# Antibody recognition of a halobacterial output domain

The surface this antibody Fv covers runs along a helix, through a loop and into a short helical turn, mixing exposed aspartates with leucine and proline side chains. It belongs to a halobacterial output domain-containing protein from Halorubellus.

Target sequence: MNAPSFEPTFDADDGRYHLECSWDGRDQPGLVVIQAVADVLGRDPLDLEPLQATVDVDALTKLLTRHETPSLLVTFEYADATVTIDRSGSVTIDPD

Starting Fv: VH: EVQLLQSGAELVRPGALVKLSCKASGFSLSDGGIHWVKQRPEQGLEWFGWIIPSQDATIYDPKFQGKASITADTSSNTAYLQLSSLTSEDTAVYYCAGKKRGRSGMRYWGQGTSVTVSS VL: DVLMTQTPLSLPVSLGDQASISCRSSQSLLRGRGNTALEWYLQKPGQSPKLLIYKASNRASGVPDRFSGSGSGTDFTLKISRVEAEDLGVYYCFQSAFRYRTFGGGTKLEIK

Folding the sequences together gives this model.
């Protein structure tokens, strides 16, 4: 069908936004973060600060897409939100 | 004054590759983004992607993935559109349109580049 | 994919008439707290498109006050209170609420 919209879903129980992605080359972690945070904050991706100023996007991508068995969870603040992202494709956005 | 100046008309054969340019002045690509819009003869406007150099990000409509390659060179303040494997369906005018950070809408438009794919 | 449906496809008018153009989206364009990512563009014959309205109802710089935009969610309207010859052309709505932006099919405003 169509590619995912990167549209996070609000969970009233935890007050956070969640989406599920696949890091197998179709969903790029950096792009997913930028678009998901923009969507949650109701802002244009161009109007957010550069993600590269917060994290090394290439390094983040390598960490999330390597074929290693240990679970990995990365949390960082970006723009006016806290982002949590893991190797399974789970992304959580917690707006300030 | 903001201006987007696009490269000249192209007449090409089916299967060829063409690279169009969109040079910005009065508007820094480091502070904005460039959208690309297709208009076939006597048809409507069709958005197919944009580039945000500050985010090192390029977004494509899936219908144009593999057909179009959008790039930018911030040092020359120029965006590029490369179209590959051209067919008659690619005959169109291609516009670049600029959006500045902090301002809504595609406020600046190039004059369009006509691409004609003749069999 | 967000489908943008414009009606009518062609709108013949006399100069001085009021004109009304409808745009419907297949999904709500409300993003975040009150941010409606709906724009209107005019393409005059032989020219590039030009921004008229952003965020559903805000006129871009230099756009006469006879143009007004309204609507929310999925239903949007562009009105021209008194059509002038310079208003002729094709009007497009455009959504930037979703990753893949989409234009409406266009409405041609023409003189009877």
């Amino acid at each position: 069908m169509n590619a995912p919209s990167f549209e996070p879903t609000f969970d009233a129980d935890d007050g956070r936004y969640h989406l599920e992605c696949s890091w197998d080359g179709r969903d790029q972690p950096g792009l997913v973060v930028i678009q998901a945070v923009a969507d949650v904050l109701g802002r244009d991706p161009l109007d957010l600060e550069p993600l590269q100023a917060t994290v090394d996007v290439d390094a983040l991508t390598k960490l999330l897409t390597r074929h290693e068995t240990p679970s990995l969870l990365v949390t960082f603040e970006y723009a006016d939100a806290t982002v949590t992202i893991d190797r399974s494709g789970s992304v959580t956005i917690d707006p300030d | 004054e903001v201006q987007l100046l696009q490269s000249g008309a192209e007449l090409v054969r089916p299967g060829a590759l063409v690279k169009l340019s969109c040079k910005a002045s009065g508007f820094s690509l480091s502070d904005g983004g460039i959208h690309w819009v297709k208009q076939r003869p006597e048809q409507g406007l069709e958005w197919f992607g944009w580039i945000i150099p500050s985010q090192d990000a390029t977004i494509y409509d899936p219908k144009f993935q593999g057909k179009a390659s959008i790039t930018a060179d911030t040092s020359s303040n120029t965006a590029y559109l490369q179209l590959s494997s051209l067919t008659s369906e690619d005959t169109a005018v291609y516009y670049c349109a600029g959006k500045k950070r902090g301002r809504s809408g595609m406020r600046y438009w190039g004059q369009g580049t006509s691409v004609t794919v003749s069999s | 994919d967000v489908l943008m449906t414009q009606t009518p496809l062609s709108l013949p008018v006399s100069l001085g008439d009021q004109a009304s153009i409808s745009c419907r989206s297949s999904q709500s364009l409300l993003r975040g707290r009150g941010n409606t990512a709906l724009e209107w563009y005019l393409q005059k014959p032989g020219q590039s498109p030009k921004l008229l309205i952003y965020k559903a109802s805000n006129r871009a710089s230099g756009v006469p006050d006879r143009f007004s935009g309204s609507g929310s969610g999925t239903d949007f309207t562009l009105k021209i209170s008194r059509v002038e010859a310079e208003d002729l052309g094709v009007y497009y709505c455009f959504q930037s609420a979703f990753r893949y932006r989409t234009f409406g099919g266009g409405t041609k405003l023409e003189i009877k």

All structures and outcomes here are computed, and none has been checked by experiment. Numbering is sequential along each chain. Antibody residues are labelled VH or VL, and unlabelled residues belong to the target. Each variant is made from, and compared with, the best design so far, called the reference.

## VH tryptophan 50 to lysine, VL arginine 99 to tyrosine, VL tyrosine 100 to phenylalanine

This variant is far less likely to bind, by the model, and has no reliable pose. In the reference, VL Arg99 of CDR-L3 rests against Phe6 and Gln35, VH Trp50 grazes Asp44 and Leu46, and VL Tyr100 makes no lasting contact. The responsible replacement cannot be singled out.

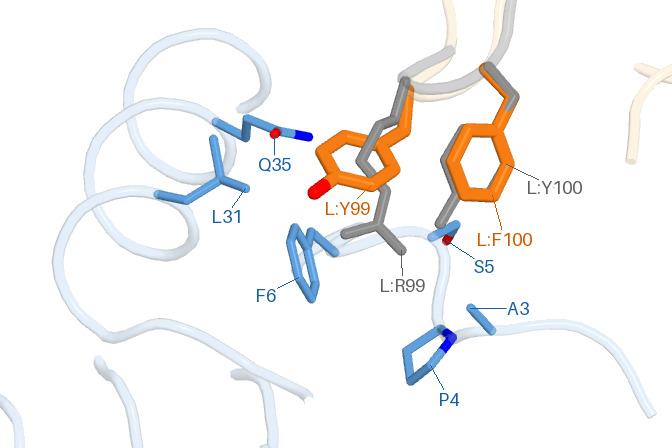
VL arginine 99 to tyrosine and tyrosine 100 to phenylalanine, laid onto the reference pose near Phe6 and Gln35, with old side chains gray, new ones orange and target residues blue. These views use one predicted model apiece and draw its polar contacts as dashes; the description keeps to bonds found in a majority of the models.

## VH alanine 57 to serine, VH lysine 99 to asparagine

Predicted affinity decreases. VH Lys99, in CDR-H3, forms a salt bridge with Asp44 and lies against Leu46; the shorter, neutral asparagine only brushes Leu46. Position 57 stays marginal. The lost charge pair may explain the decline.

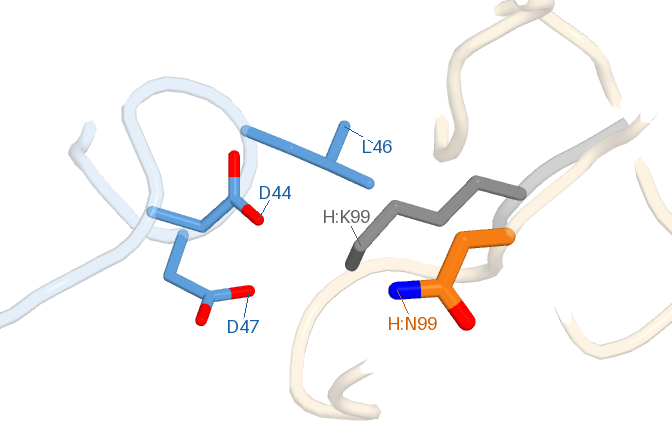
VH lysine 99 to asparagine, beside Asp44, Leu46 and Asp47.

## VH glycine 33 to serine, VH glycine 102 to threonine

Predicted affinity is about unchanged, and the reference stays. VH Ser33, in CDR-H1, skims Leu46 as glycine did. VH position 102, in CDR-H3, hydrogen-bonds to Asp47 through its backbone, which threonine can do equally.

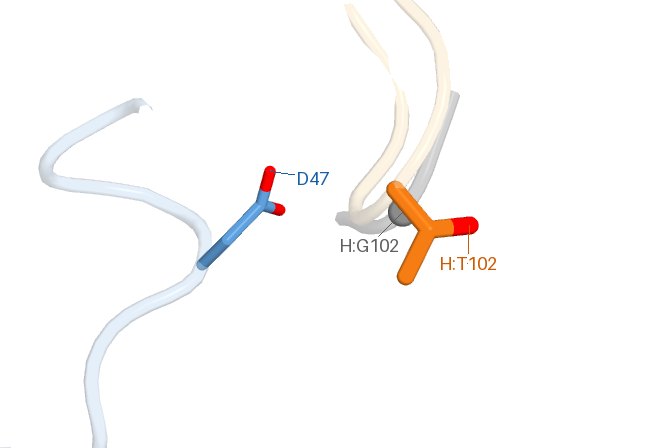
VH glycine 102 to threonine, beside Asp47.

## VH glycine 32 to tyrosine, VH glycine 33 to alanine, VL arginine 31 to tyrosine

The variant underperforms severely in silico, with no dependable pose. Tyrosine cannot reproduce the salt bridge from VL Arg31, in CDR-L1, to Asp39. Added bulk at the VH glycines bordering Leu46 could also contribute.

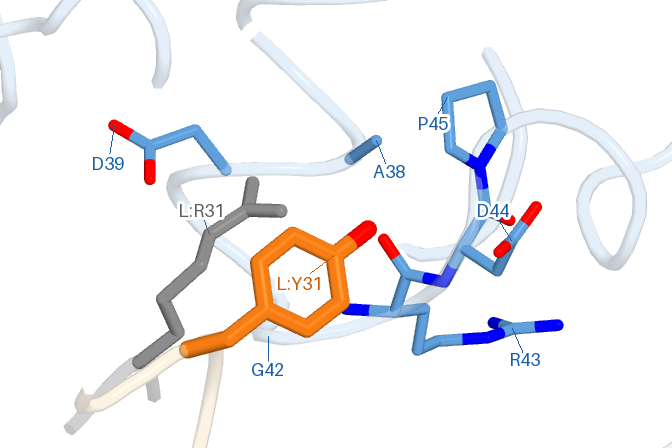
VL arginine 31 to tyrosine, laid onto the reference pose near Asp39, Gly42 and Asp44.

## VH glutamine 55 to methionine, VH isoleucine 59 to histidine, VL arginine 99 to methionine

These replacements are expected to reduce affinity. The amide of VH Gln55, in CDR-H2, hydrogen-bonds to Tyr78 and the backbone of Pro45, Leu48, Glu49 and Leu51. Methionine lacks such polar groups and merely leans on Leu48 and Pro50. The pose shifts, VH His59 loses Leu31, and VL Met99 reaches Pro45 and Leu46. Losing the polar network probably matters, though it is not tested alone.

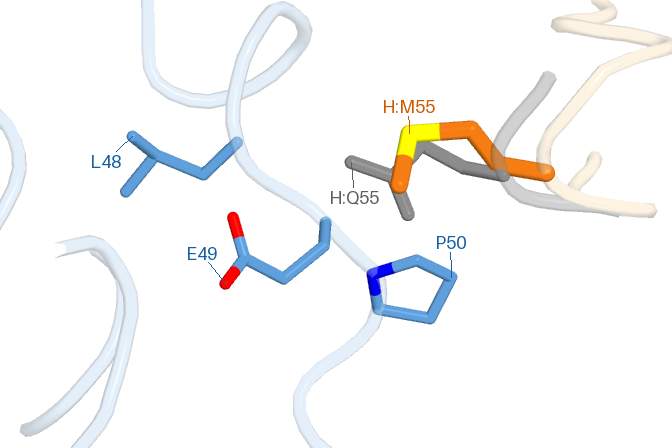
VH glutamine 55 to methionine near Leu48, Glu49 and Pro50, with the old binder laid onto the new pose.

## VH glycine 32 to tryptophan, VH lysine 99 to asparagine, VL arginine 99 to leucine

By the model, this variant is about as likely to bind as the reference, which is kept. VH Trp32 hardly engages Leu46, and VL Leu99 retains Gln35 but not Phe6. VH Asn99 again gives up the Asp44 salt bridge, so that loss can be absorbed, perhaps helped by a new hydrogen bond from VL Arg101 to Gln35.

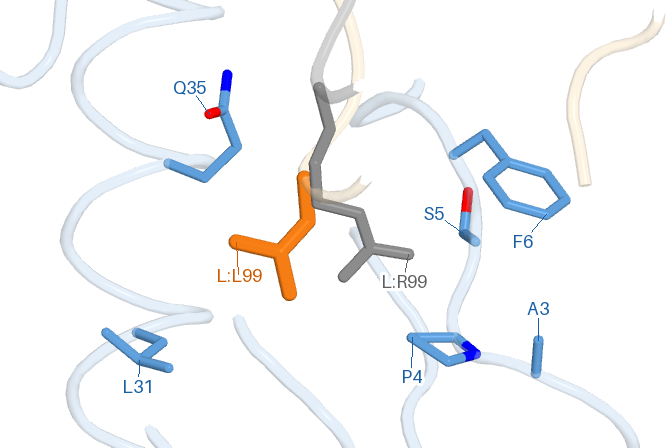
VL arginine 99 to leucine, near Phe6 and Gln35.

## VH glycine 33 to arginine, VH isoleucine 59 to valine, VH glycine 102 to leucine

Predicted affinity decreases sharply, and no convincing pose emerges. Large side chains replace glycines next to Leu46 and Asp47, while valine shortens the residue that meets Leu31. Crowding is a possible cause.

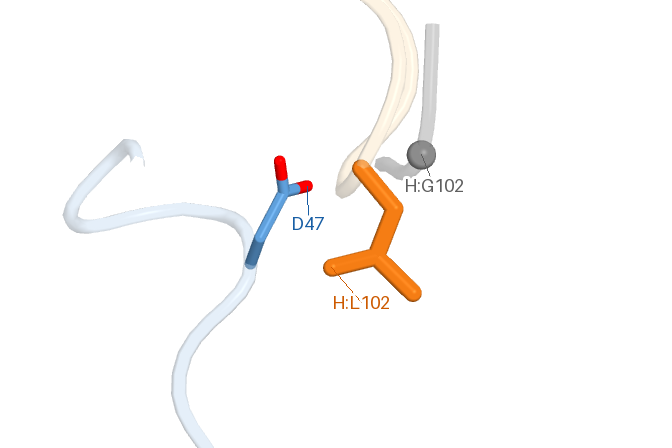
VH glycine 102 to leucine, laid onto the reference pose beside Asp47.

## VH isoleucine 52 to valine, VH glycine 102 to alanine

This pair underperforms in silico. VH Val52, in CDR-H2, still sits against Leu46, and VH Ala102 keeps the backbone bond to Asp47. Valine may cover the leucine less fully, but the contacts give no clear explanation.

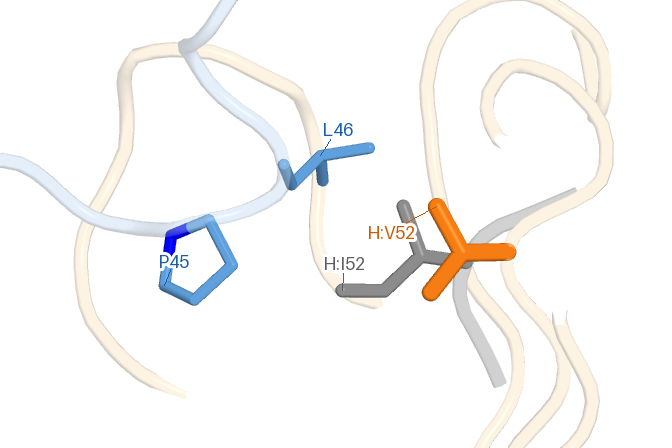
VH isoleucine 52 to valine, beside Pro45 and Leu46.

## VH threonine 58 to isoleucine, VH lysine 99 to arginine, VL arginine 33 to asparagine

Predicted affinity increases, and this variant becomes the reference. VH Arg99 pairs with Asp47 as well as Asp44, a span suited to its broad guanidinium group. In CDR-L1, VL Asn33 hydrogen-bonds to the Gly42 backbone, where arginine had no stable partner. VH Ile58 remains peripheral, and the Asp39 salt bridge passes from VL Arg31 to VL Arg99.

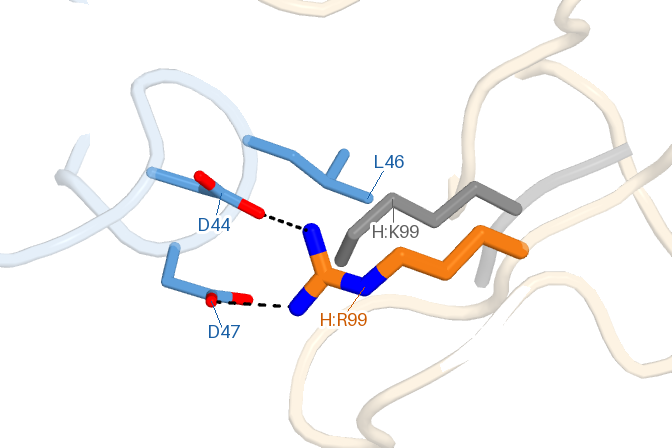
VH lysine 99 to arginine, with Asp44, Leu46 and Asp47.

## VH arginine 99 to lysine, VL asparagine 33 to arginine

Reversing these replacements is expected to reduce affinity. The Asp47 salt bridge and the Gly42 hydrogen bond both disappear. Since VH Ile58 remains, the earlier gain seems to depend on one or both of the reversed positions.

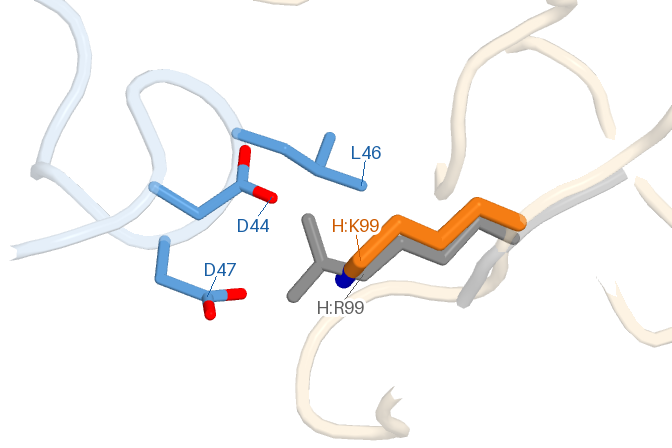
VH arginine 99 to lysine, with Asp44, Leu46 and Asp47.

## VH serine 54 to alanine, VL asparagine 33 to histidine, VL arginine 99 to tryptophan

The variant performs on a par with the reference in silico and is not adopted. VL Trp99 trades the Asp39 salt bridge for packing against Leu31, Ile34 and Pro45, while VL His33 loses Gly42. VH Ala54 scarcely meets the target. New nonpolar contact may offset the polar losses.

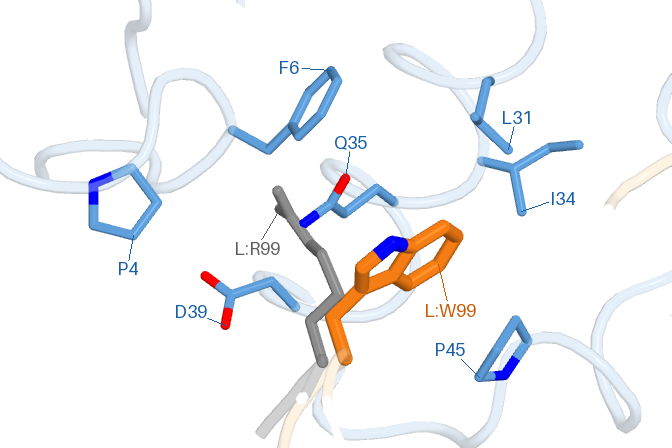
VL arginine 99 to tryptophan, among Leu31, Ile34, Gln35, Asp39 and Pro45.

## VH glycine 33 to arginine, VH isoleucine 58 to glutamine, VL tyrosine 100 to lysine

The model finds this variant much less likely to bind and cannot place it reliably. All the original residues make only glancing contact, with Leu46, Leu31 and Ala3 respectively. VH Arg33 again accompanies a steep decline, suggesting limited room there.

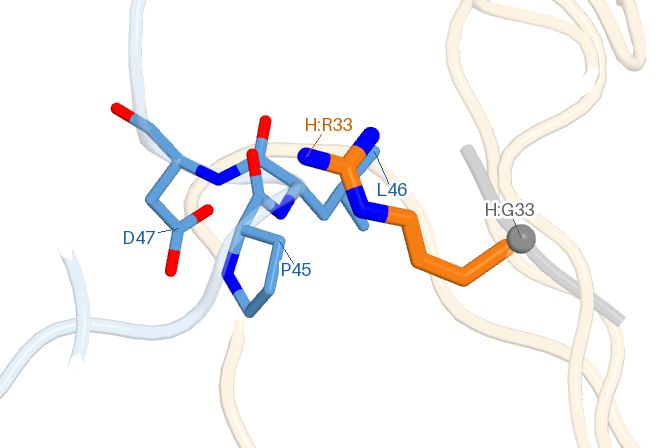
VH glycine 33 to arginine, laid onto the reference pose near Pro45, Leu46 and Asp47.

## VH arginine 99 to aspartate, VL asparagine 33 to glutamate, VL arginine 99 to glutamate

Predicted affinity decreases. VH Asp99 loses the salt bridges to Asp44 and Asp47, and VL Glu33 lets go of Gly42. VL Glu99 hydrogen-bonds to Gln35, leaving Asp39 to VL Arg31. Added carboxylates probably suit this acidic surface poorly.

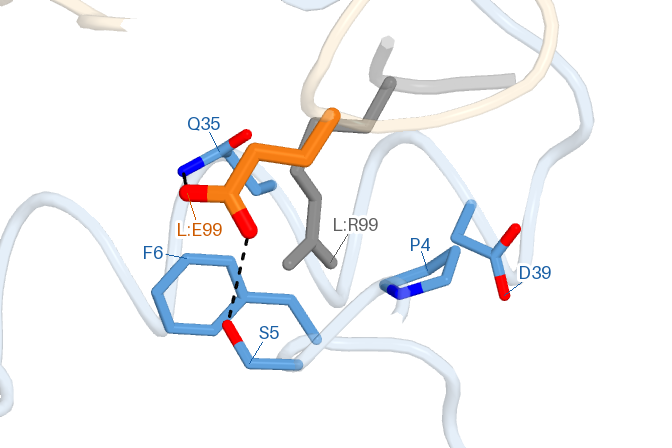
VL arginine 99 to glutamate, near Phe6, Gln35 and Asp39.

## VH arginine 99 to glycine, VH glycine 102 to serine

A large reduction in affinity is expected, and the pose becomes uncertain. Glycine removes both the charge facing Asp44 and Asp47 and the side chain covering Leu46, and may loosen CDR-H3. As threonine was tolerated at VH position 102, the serine seems the less likely cause.

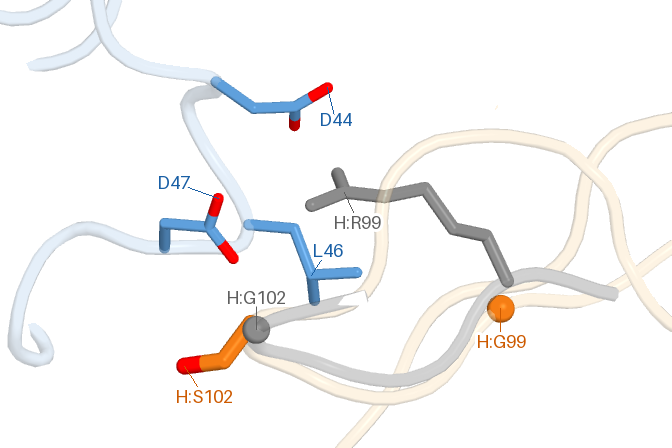
VH arginine 99 to glycine and glycine 102 to serine, with Asp44, Leu46 and Asp47.

## VH glutamine 55 to methionine, VL arginine 31 to isoleucine, VL serine 96 to isoleucine

This combination underperforms heavily in silico and yields no trustworthy pose. Methionine again removes the amide that bonds to the target backbone and Tyr78. The isoleucines put branched, nonpolar groups near Gly42 and Asp44, which may compound the loss.

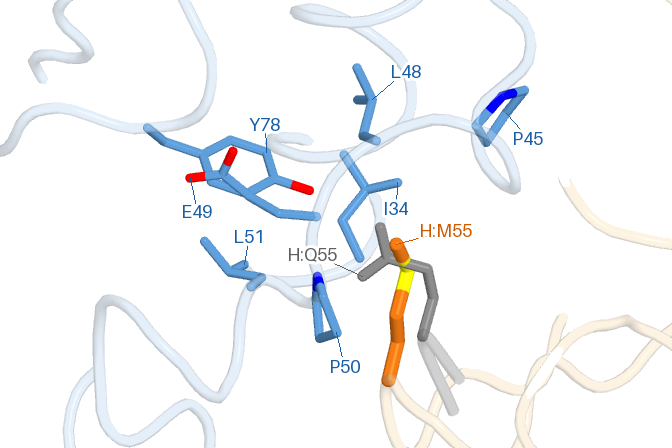
VH glutamine 55 to methionine, with Pro45, Leu48, Glu49, Leu51 and Tyr78.

## VH glycine 32 to alanine, VL glycine 32 to arginine

The variant is more likely to bind, by the model, and is the new reference. VL Gly32, in CDR-L1, only skirted Gly42; arginine reaches Tyr17 and Val40 and takes over the Asp39 salt bridge from VL Arg99. VH Ala32 stays marginal, so the arginine, combining packing with charge, is the likelier contributor.

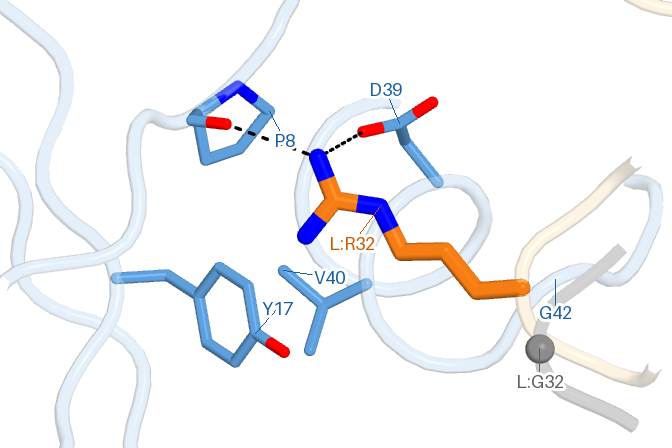
VL glycine 32 to arginine, with Tyr17, Asp39 and Val40.

## VH glycine 33 to arginine, VH serine 54 to threonine, VH arginine 99 to glycine

Predicted affinity decreases steeply, leaving no credible pose. VH position 54 lies at the edge of Leu46 and Pro50. The other replacements have each accompanied large losses before, and an arginine at VH position 33 apparently cannot stand in for the one removed from CDR-H3.

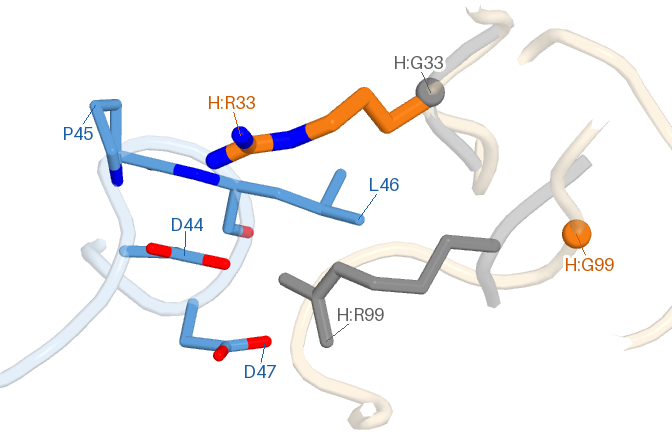
VH arginine 99 to glycine and glycine 33 to arginine, laid onto the reference pose near Asp44, Leu46 and Asp47.

## VH alanine 57 to tyrosine, VL arginine 31 to lysine, VL arginine 99 to isoleucine

This variant outperforms the reference in silico and replaces it. In CDR-H2, where alanine just reached Leu31, VH Tyr57 lies against Leu31, Ile34 and Pro45 and hydrogen-bonds to Gln35. VL Lys31 keeps Gly42 but gives up the arginine's bonds to Arg43 and Asp44, and VL Ile99 retains only packing on Gln35. VH Gln55 also loses its bonds to Pro45 and Leu48. The tyrosine plausibly outweighs these losses, although it is not tested alone.

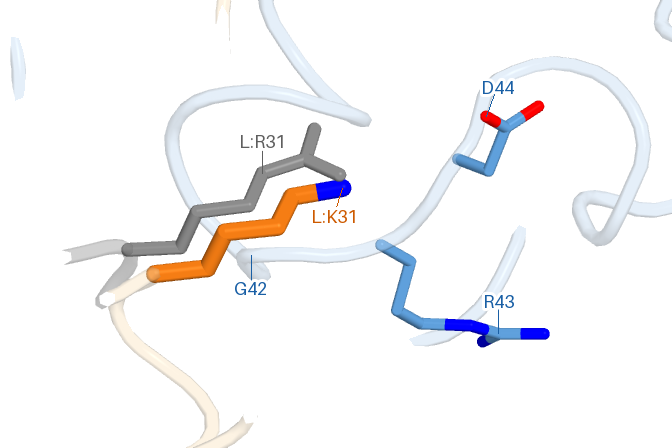
VL arginine 31 to lysine, beside Gly42, Arg43 and Asp44.

## What the target asks of a binder

The last variant is the best overall, with a confidently modelled interface and a far greater predicted likelihood of binding than the start. It carries VH Ala32, Tyr57, Ile58 and Arg99, and VL Lys31, Arg32, Asn33 and Ile99.

Final Fv: VH: EVQLLQSGAELVRPGALVKLSCKASGFSLSDAGIHWVKQRPEQGLEWFGWIIPSQDYIIYDPKFQGKASITADTSSNTAYLQLSSLTSEDTAVYYCAGRKRGRSGMRYWGQGTSVTVSS VL: DVLMTQTPLSLPVSLGDQASISCRSSQSLLKRNGNTALEWYLQKPGQSPKLLIYKASNRASGVPDRFSGSGSGTDFTLKISRVEAEDLGVYYCFQSAFIYRTFGGGTKLEIK

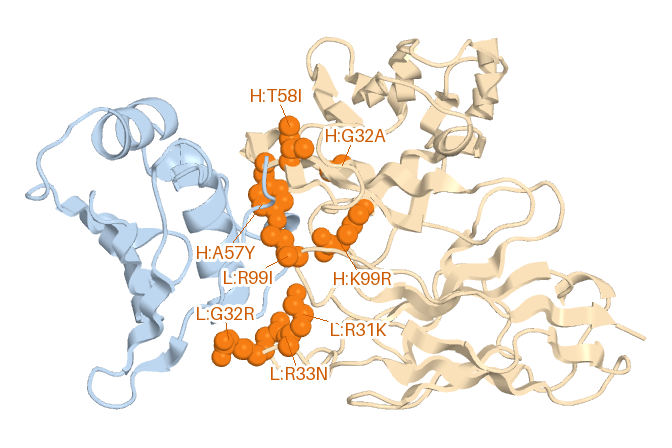
The final complex, with the target pale blue, the binder pale orange and side chains that differ from the start as orange spheres.

The predictions favor positive charges placed to meet the aspartates: VH Arg99 at Asp44 and Asp47, VL Arg101 at Asp44, and VL Arg32 at Asp39. They favor amides against exposed backbone, with VH Gln55 at Glu49 and Leu51, also reaching Tyr78, and VL Asn33 at Gly42.

The nonpolar patches are best served in the model by aromatic or branched side chains: VH Tyr57 over Leu31, Ile34 and Pro45, VH Ile59 at Leu31, and VH Trp50 and Ile52 over Pro45 and Leu46. In CDR-H3, VH Arg101 bonds to the Leu46 backbone, and the backbone of VH Gly102 bonds to Asp47. VL position 99 accepts varied side chains.

The predictions disfavor arginine at VH position 33, methionine at VH position 55, glycine at VH position 99 and carboxylates facing the aspartates. Each appears only alongside other replacements, so these cautions remain inferences.